# Minibinder designs against methionine--tRNA ligase

Target, methionine--tRNA ligase: MPLPEINLEDFQKIDLRVGEILAVERLEGTNKLLVLQVNLGDEERTLVAGLAPYYSPEEMVGKKIIVLANLKPANIRGIKSQGMLLAADDGQGTVSFLTLNRDMPPGSKVR

Starting binder: EEELEFSPEQERRYLRLKRRLAERGYGHYLTAKDPEAQLAEMARVVNSYPELEREFRALERDYERREREARRRRRRRQ

Predicted complex (target, then binder):
């Protein structure tokens, strides 16, 4: 069942930013979780993402991502995740994180 | 790296939490199929619901204990 329509002001409540992945490591004791250090321009954040089955840490470093920056922080396996990386999921076992087709500085607003 | 399934009791607890969160609109988000991903997804939403968070954290600790025990048993096998 599709989600209901929203007004533009509902979307305007969402703070999306360009982030740059500075470092990635697998979360100890898990098969699917990565811990990311992410540059948002004026700050760095820790994010947890279930991307290990799809990406190696080495290929992710330096990549630009889209971060939901005003998501309430969550405790995941004892790590405070300060936002969420956006990814597409085809429902068939493929996941791809969102990036930019042209480069932009970390912290750039996404609208 | 072998992924541990929920025990039948853990699965019942997870499904009850999932149903209660789906009633609050999170059904479209809570779609993971394996326990590790399921717990990570749920961790992002339970902090808004203290009663559910207490149940979730108990489940999470119980699952993690079983993960550690399973890893120790595997290390003893030749």
């Amino acid at each position: 069942m599709p989600l209901p329509e929203i007004n533009l002001e509902d979307f305007q409540k969402i703070d999306l930013r360009v982030g740059e992945i500075l470092a990635v490591e697998r979360l100890e004791g898990t098969n699917k979780l990565l811990v990311l250090q992410v540059n948002l321009g004026d700050e760095e954040r820790t994010l947890v993402a279930g991307l290990a089955p799809y990406y190696s840490p080495e290929e992710m470093v330096g990549k630009k991502i889209i971060v939901l920056a005003n998501l309430k922080p969550a405790n995941i396996r004892g790590i405070k995740s300060q936002g969420m990386l956006l990814a597409a999921d085809d429902g068939q076992g493929t996941v791809s994180f969102l990036t930019l087709n042209r480069d932009m500085p970390p912290g750039s607003k996404v609208r | 790296e072998e992924e541990l399934e929920f025990s039948p009791e853990q699965e019942r607890r997870y499904l009850r939490l999932k149903r209660r969160l789906a009633e609050r609109g999170y059904g479209h988000y809570l779609t993971a199929k394996d326990p590790e991903a399921q717990l990570a997804e749920m961790a992002r939403v339970v902090n808004s619901y203290p009663e559910l968070e207490r149940e979730f954290r108990a489940l999470e600790r119980d699952y993690e204990r079983r993960e550690r025990e399973a890893r120790r048993r595997r290390r003893r096998r030749q």

All structures and outcomes are computational predictions, not laboratory measurements.

## Design 1

Carrying E36->Q, A43->K and E67->L, the binder is predicted to be far weaker than the starting sequence, which remains the baseline until a design improves on it. Originally, binder E36 hydrogen-bonds to the backbone of target N31 and K32, A43 rests against target I76, and E67 pairs with target R77. The variant cannot be placed reliably, so contacts do not explain the loss.

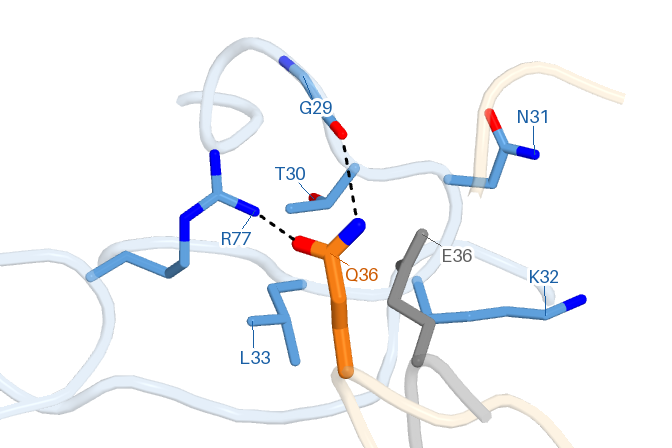
E36->Q near target T30, N31 and K32, with the old side chain gray, the new one orange and target residues blue. Only one of the repeated predictions is pictured each time, with dashes for its possible hydrogen bonds; the discussion ignores those that don't recur across predictions.

## Design 2

Introducing A43->L and E64->R is expected to lower binding sharply. No dependable binding mode emerges. Leucine in helix 2 may crowd target I76, while arginine in helix 3 replaces a salt-bridge partner of target R77 with a like charge.

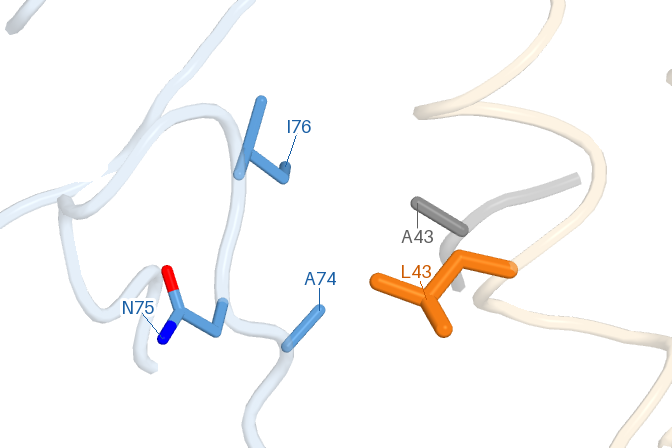
A43->L beside target A74, N75 and I76.

## Design 3

The E1->Q, E3->R and R44->Q variant looks like a worse binder than the baseline in the prediction. In helix 2, R44 hydrogen-bonds to target V48, G83 and S81 and lies against A74, I76 and M84; the shorter glutamine meets only target L71 and M84. Loop position 3 also loses its salt bridge to target K32, while position 1 stays peripheral. New contacts from binder Y29 and S48 apparently do not compensate.

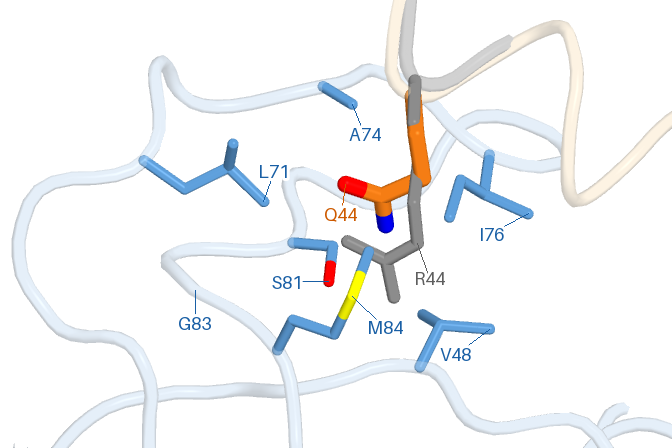
R44->Q among target L71, A74, I76 and M84.

## Design 4

The computed effect of E2->N, E64->D and E67->Y is reduced target engagement. D64 keeps the salt bridge to target R77 but no longer packs against it. Y67 exchanges its own bridge for contacts with target G29 and N31, and position 2 remains marginal. A looser hold on target R77 may contribute, alongside contacts lost by binder N47 and R71.

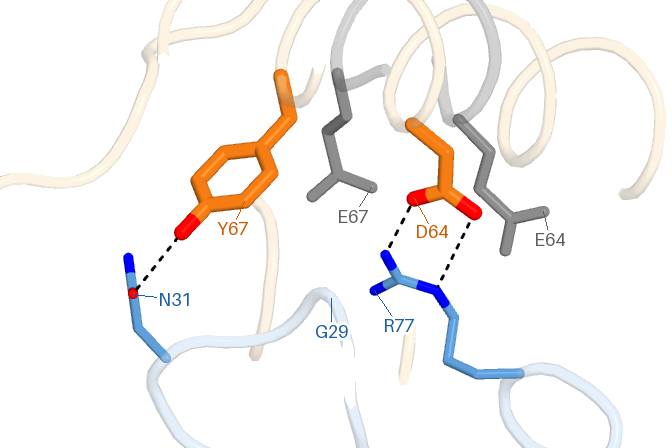
E67->Y and E64->D near target G29, N31 and R77.

## Design 5

Following A43->N, Y63->Q and E67->Y, the binder is predicted to bind much less tightly. Its placement is uncertain, leaving the cause open. The mutations put a polar group where alanine met target I76, replace a tyrosine that grazed target R77, and remove a charge partner of that arginine.

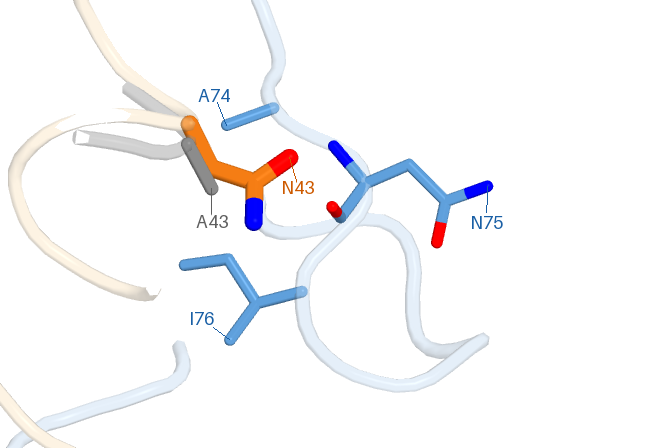
A43->N beside target A74, N75 and I76.

## Design 6

E36->L with A43->G gives a large predicted impairment, with no reliable complex to inspect. Leucine cannot reproduce the glutamate's hydrogen bonds to the backbone of target N31 and K32. Glycine removes the methyl group facing target I76 and may loosen helix 2.

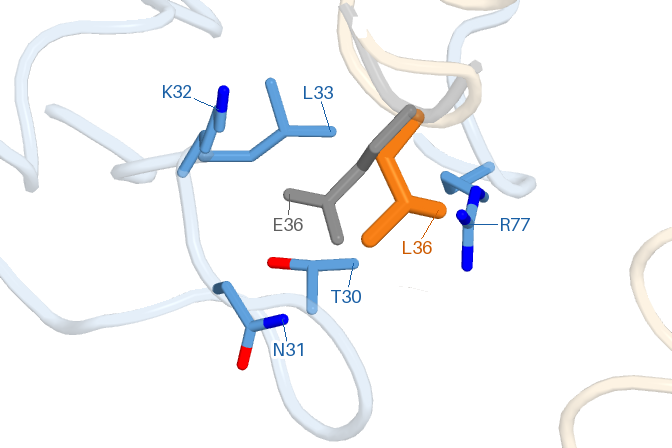
E36->L near target T30, N31 and K32, with the variant laid onto the baseline pose.

## Design 7

Carrying E36->L and E67->W, the binder is modelled as far weaker than the baseline. L36 lies against target L27, G29, T30 and R77 without the former backbone hydrogen bonds, and W67 touches target R77 without a salt bridge. Binder D34 and R44 lose packing, and E1 approaches the like-charged target E28. Nonpolar bulk seems a poor substitute for the polar anchors.

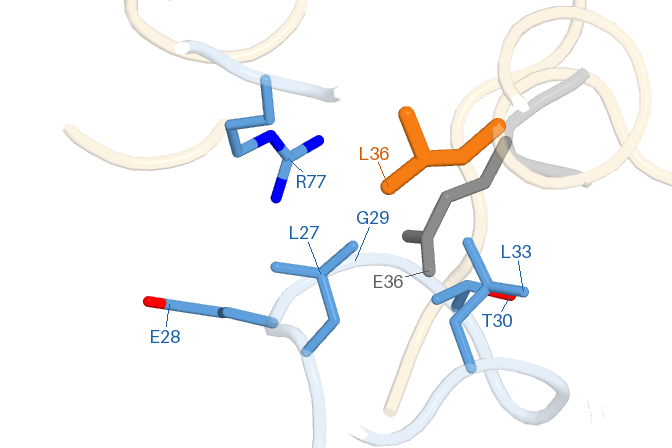
E36->L near target L27, G29, T30 and R77, with the baseline binder laid onto the new pose.

## Design 8

Introducing E3->S, Y29->F and A40->M is predicted to raise binding, and all three enter the baseline. In helix 2, A40 reaches only target L33, whereas the long, flexible methionine also covers V48, A49, G50 and I76. Loop residue F29 settles against target M84, which tyrosine only brushed, and binder E2 gains a backbone hydrogen bond to target N31. Fuller hydrophobic packing plausibly outweighs the lost links from binder E3 to target K32 and binder R44 to target S81, although no mutation is tested alone.

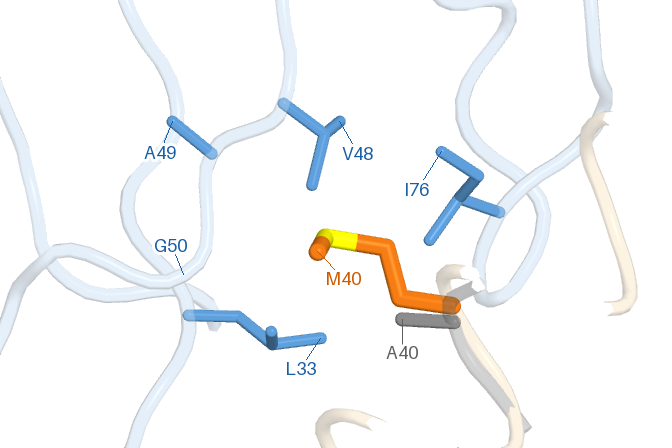
A40->M among target L33, V48, A49, G50 and I76.

## Design 9

The H28->F, E36->L and R44->L variant looks much worse than the new baseline in predicted binding. The replaced residues all hydrogen-bond to target backbone: H28 at M1, E36 at N31 and K32, and R44 at V48 and G83. Nonpolar side chains cannot do so, but without a trustworthy pose the cause is unresolved.

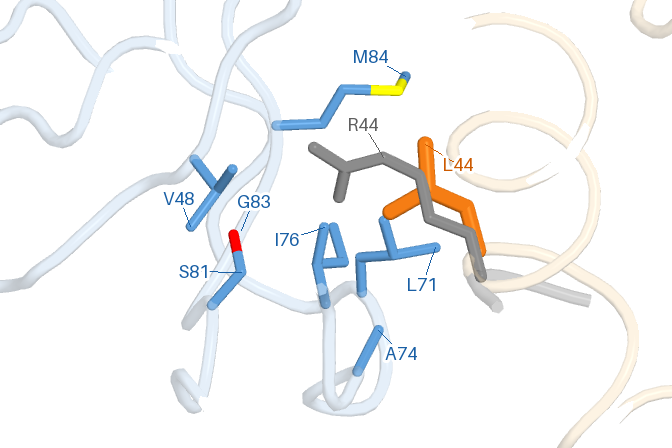
R44->L among target V48, I76, G83 and M84.

## Design 10

With R57->Q and E67->R, both in helix 3, computed target engagement is greatly reduced. Q57 loses the hydrogen bond to the backbone of target N75. R67 reaches target G29 but places positive charge beside target R77, probably turning attraction into repulsion. Binder H28, F29 and E64 also lose contacts.

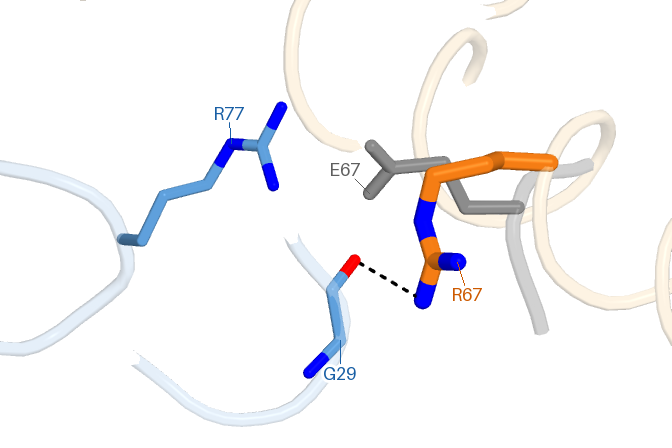
E67->R near target G29 and R77.

## Design 11

Following M40->D, N47->S and S48->F in helix 2, the binder is expected to hold the target far less tightly. D40 retains target L33 and I76 but loses V48, A49 and G50, and its charge probably suits this nonpolar patch poorly. S47 gives up a hydrogen bond to the backbone of target P73 and packing against K72, which binder F48 now contacts.

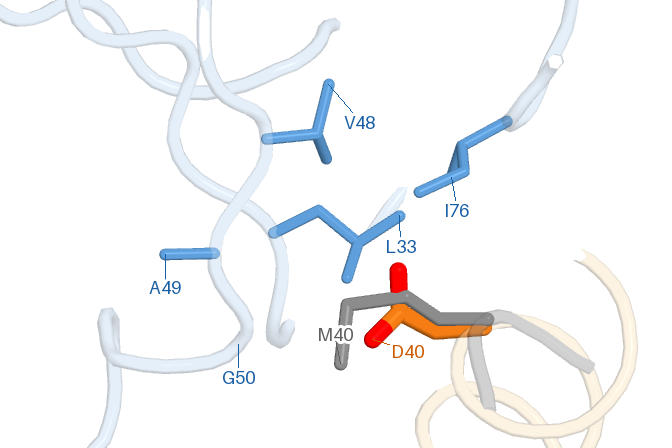
M40->D among target L33, V48, A49, G50 and I76.

## Design 12

E1->Q, M40->A and N47->T amount to a predicted impairment. The restored alanine only skims target L33 and I76, and T47 loses the asparagine's hold on target K72 and P73. Q1 gains contact with target N31. The result fits a need for reach at position 40, though position 47 could also account for it.

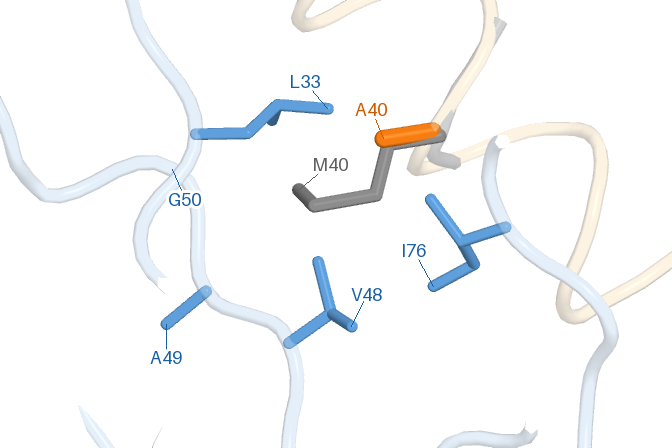
M40->A among target L33, V48, A49, G50 and I76.

## Design 13

Carrying A37->V and R44->F in helix 2, the binder is predicted to be stronger and becomes the baseline. V37 leans on target K32, where alanine made no lasting contact. F44 forgoes arginine's hydrogen bonds to the target backbone and nestles among target L71, A74, I76, S81 and M84. This largely hydrophobic site appears to suit an aromatic ring, but the two mutations' contributions cannot be separated.

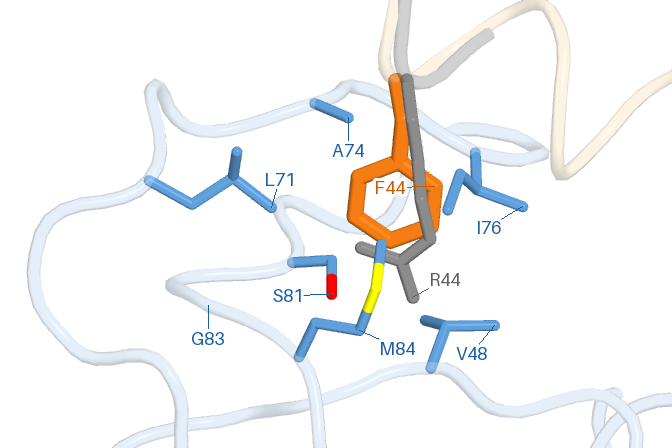
R44->F among target L71, A74, I76, S81 and M84.

## Design 14

Introducing F29->P, M40->D and A43->Q is expected to lower binding substantially. Proline loses contact with target M84, and aspartate again falls short of target V48, A49 and G50. Q43 packs along target A74 to I76 and hydrogen-bonds to the N75 backbone. A larger residue can therefore fit at position 43, but it apparently does not offset the lost hydrophobic contacts.

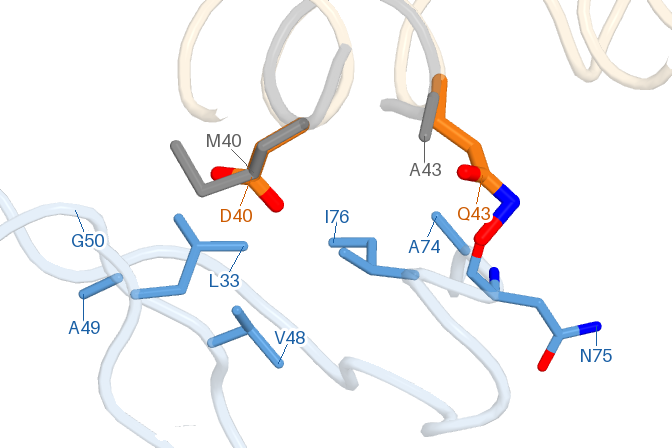
M40->D and A43->Q near target L33, V48, A74, N75 and I76.

## Design 15

The D34->S and E67->Y variant is modelled as a worse binder than the baseline. Loop residue S34 still touches target K32 but cannot form the salt bridge. Y67 again trades target R77 for G29 and N31, while binder R71 loses its hydrogen bond to target G29. Neutral contacts seem not to make up for the charge pairs.

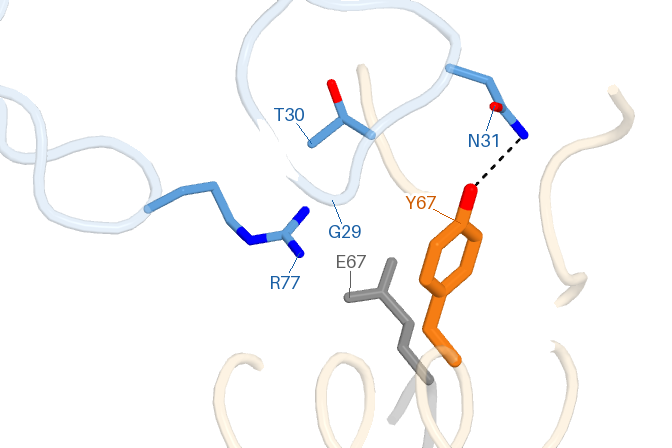
E67->Y near target G29, T30, N31 and R77.

## Design 16

The predicted effect of V37->D, F44->Q and S48->Q is weaker target engagement. D37 adds a salt bridge to target K32, but Q44 keeps only target M84 from the ring's contacts, and Q48 makes no stable contact. Binder M40 and N47 also lose interactions. As in design 3, glutamine probably underfills the site around position 44.

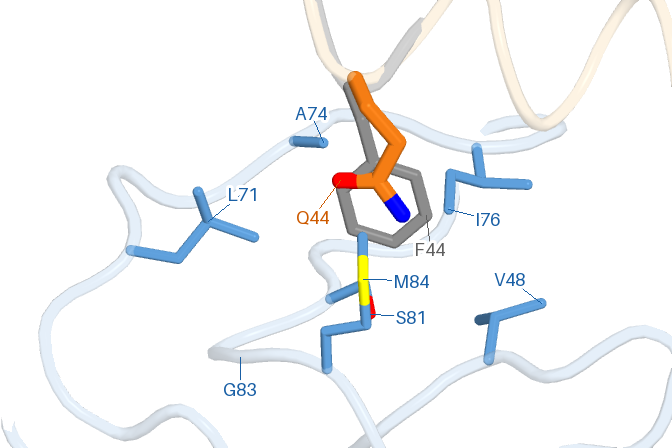
F44->Q among target L71, A74, I76, S81 and M84.

## Final design and target preferences

Design 13 is the best overall, with far better predicted binding than the start. It carries E3->S, Y29->F, A37->V, A40->M and R44->F.

Final binder: EESLEFSPEQERRYLRLKRRLAERGYGHFLTAKDPEVQLMEMAFVVNSYPELEREFRALERDYERREREARRRRRRRQ

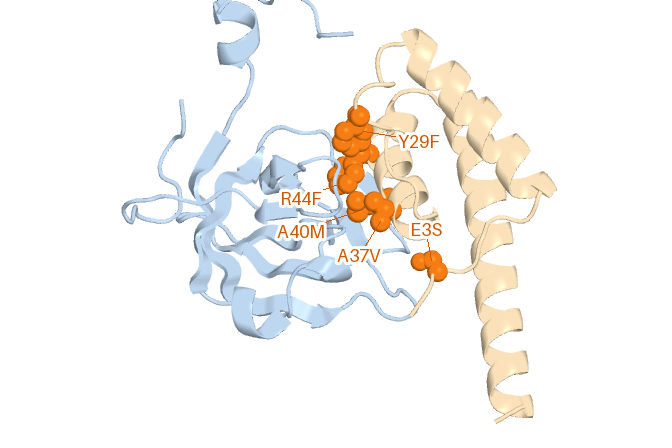
The final complex, with the target pale blue, the binder pale orange and side chains that differ from the start as orange spheres.

The predictions favor a hydrophobic center on helix 2: a long nonpolar side chain at binder position 40 spanning target L33, V48 to G50 and I76, and an aromatic ring at 44 among target L71, A74, I76 and M84. Binder F29 and V37 extend this packing to target M84 and K32, respectively.

Around that center, they favor keeping the polar anchors: binder D34 against target K32, E36 on the backbone of target N31 and K32, N47 at target K72 and P73, R57 at target N75, and acidic E64 and E67 beside target R77.

Because the mutations come in groups, each preference is an inference. The predictions disfavor small or charged residues at 40, glutamine at 44, shorter side chains at 47, positive charge near target R77, and replacing E36 or E67. Every design that replaces A43 also fares far worse, so alanine is the cautious choice there.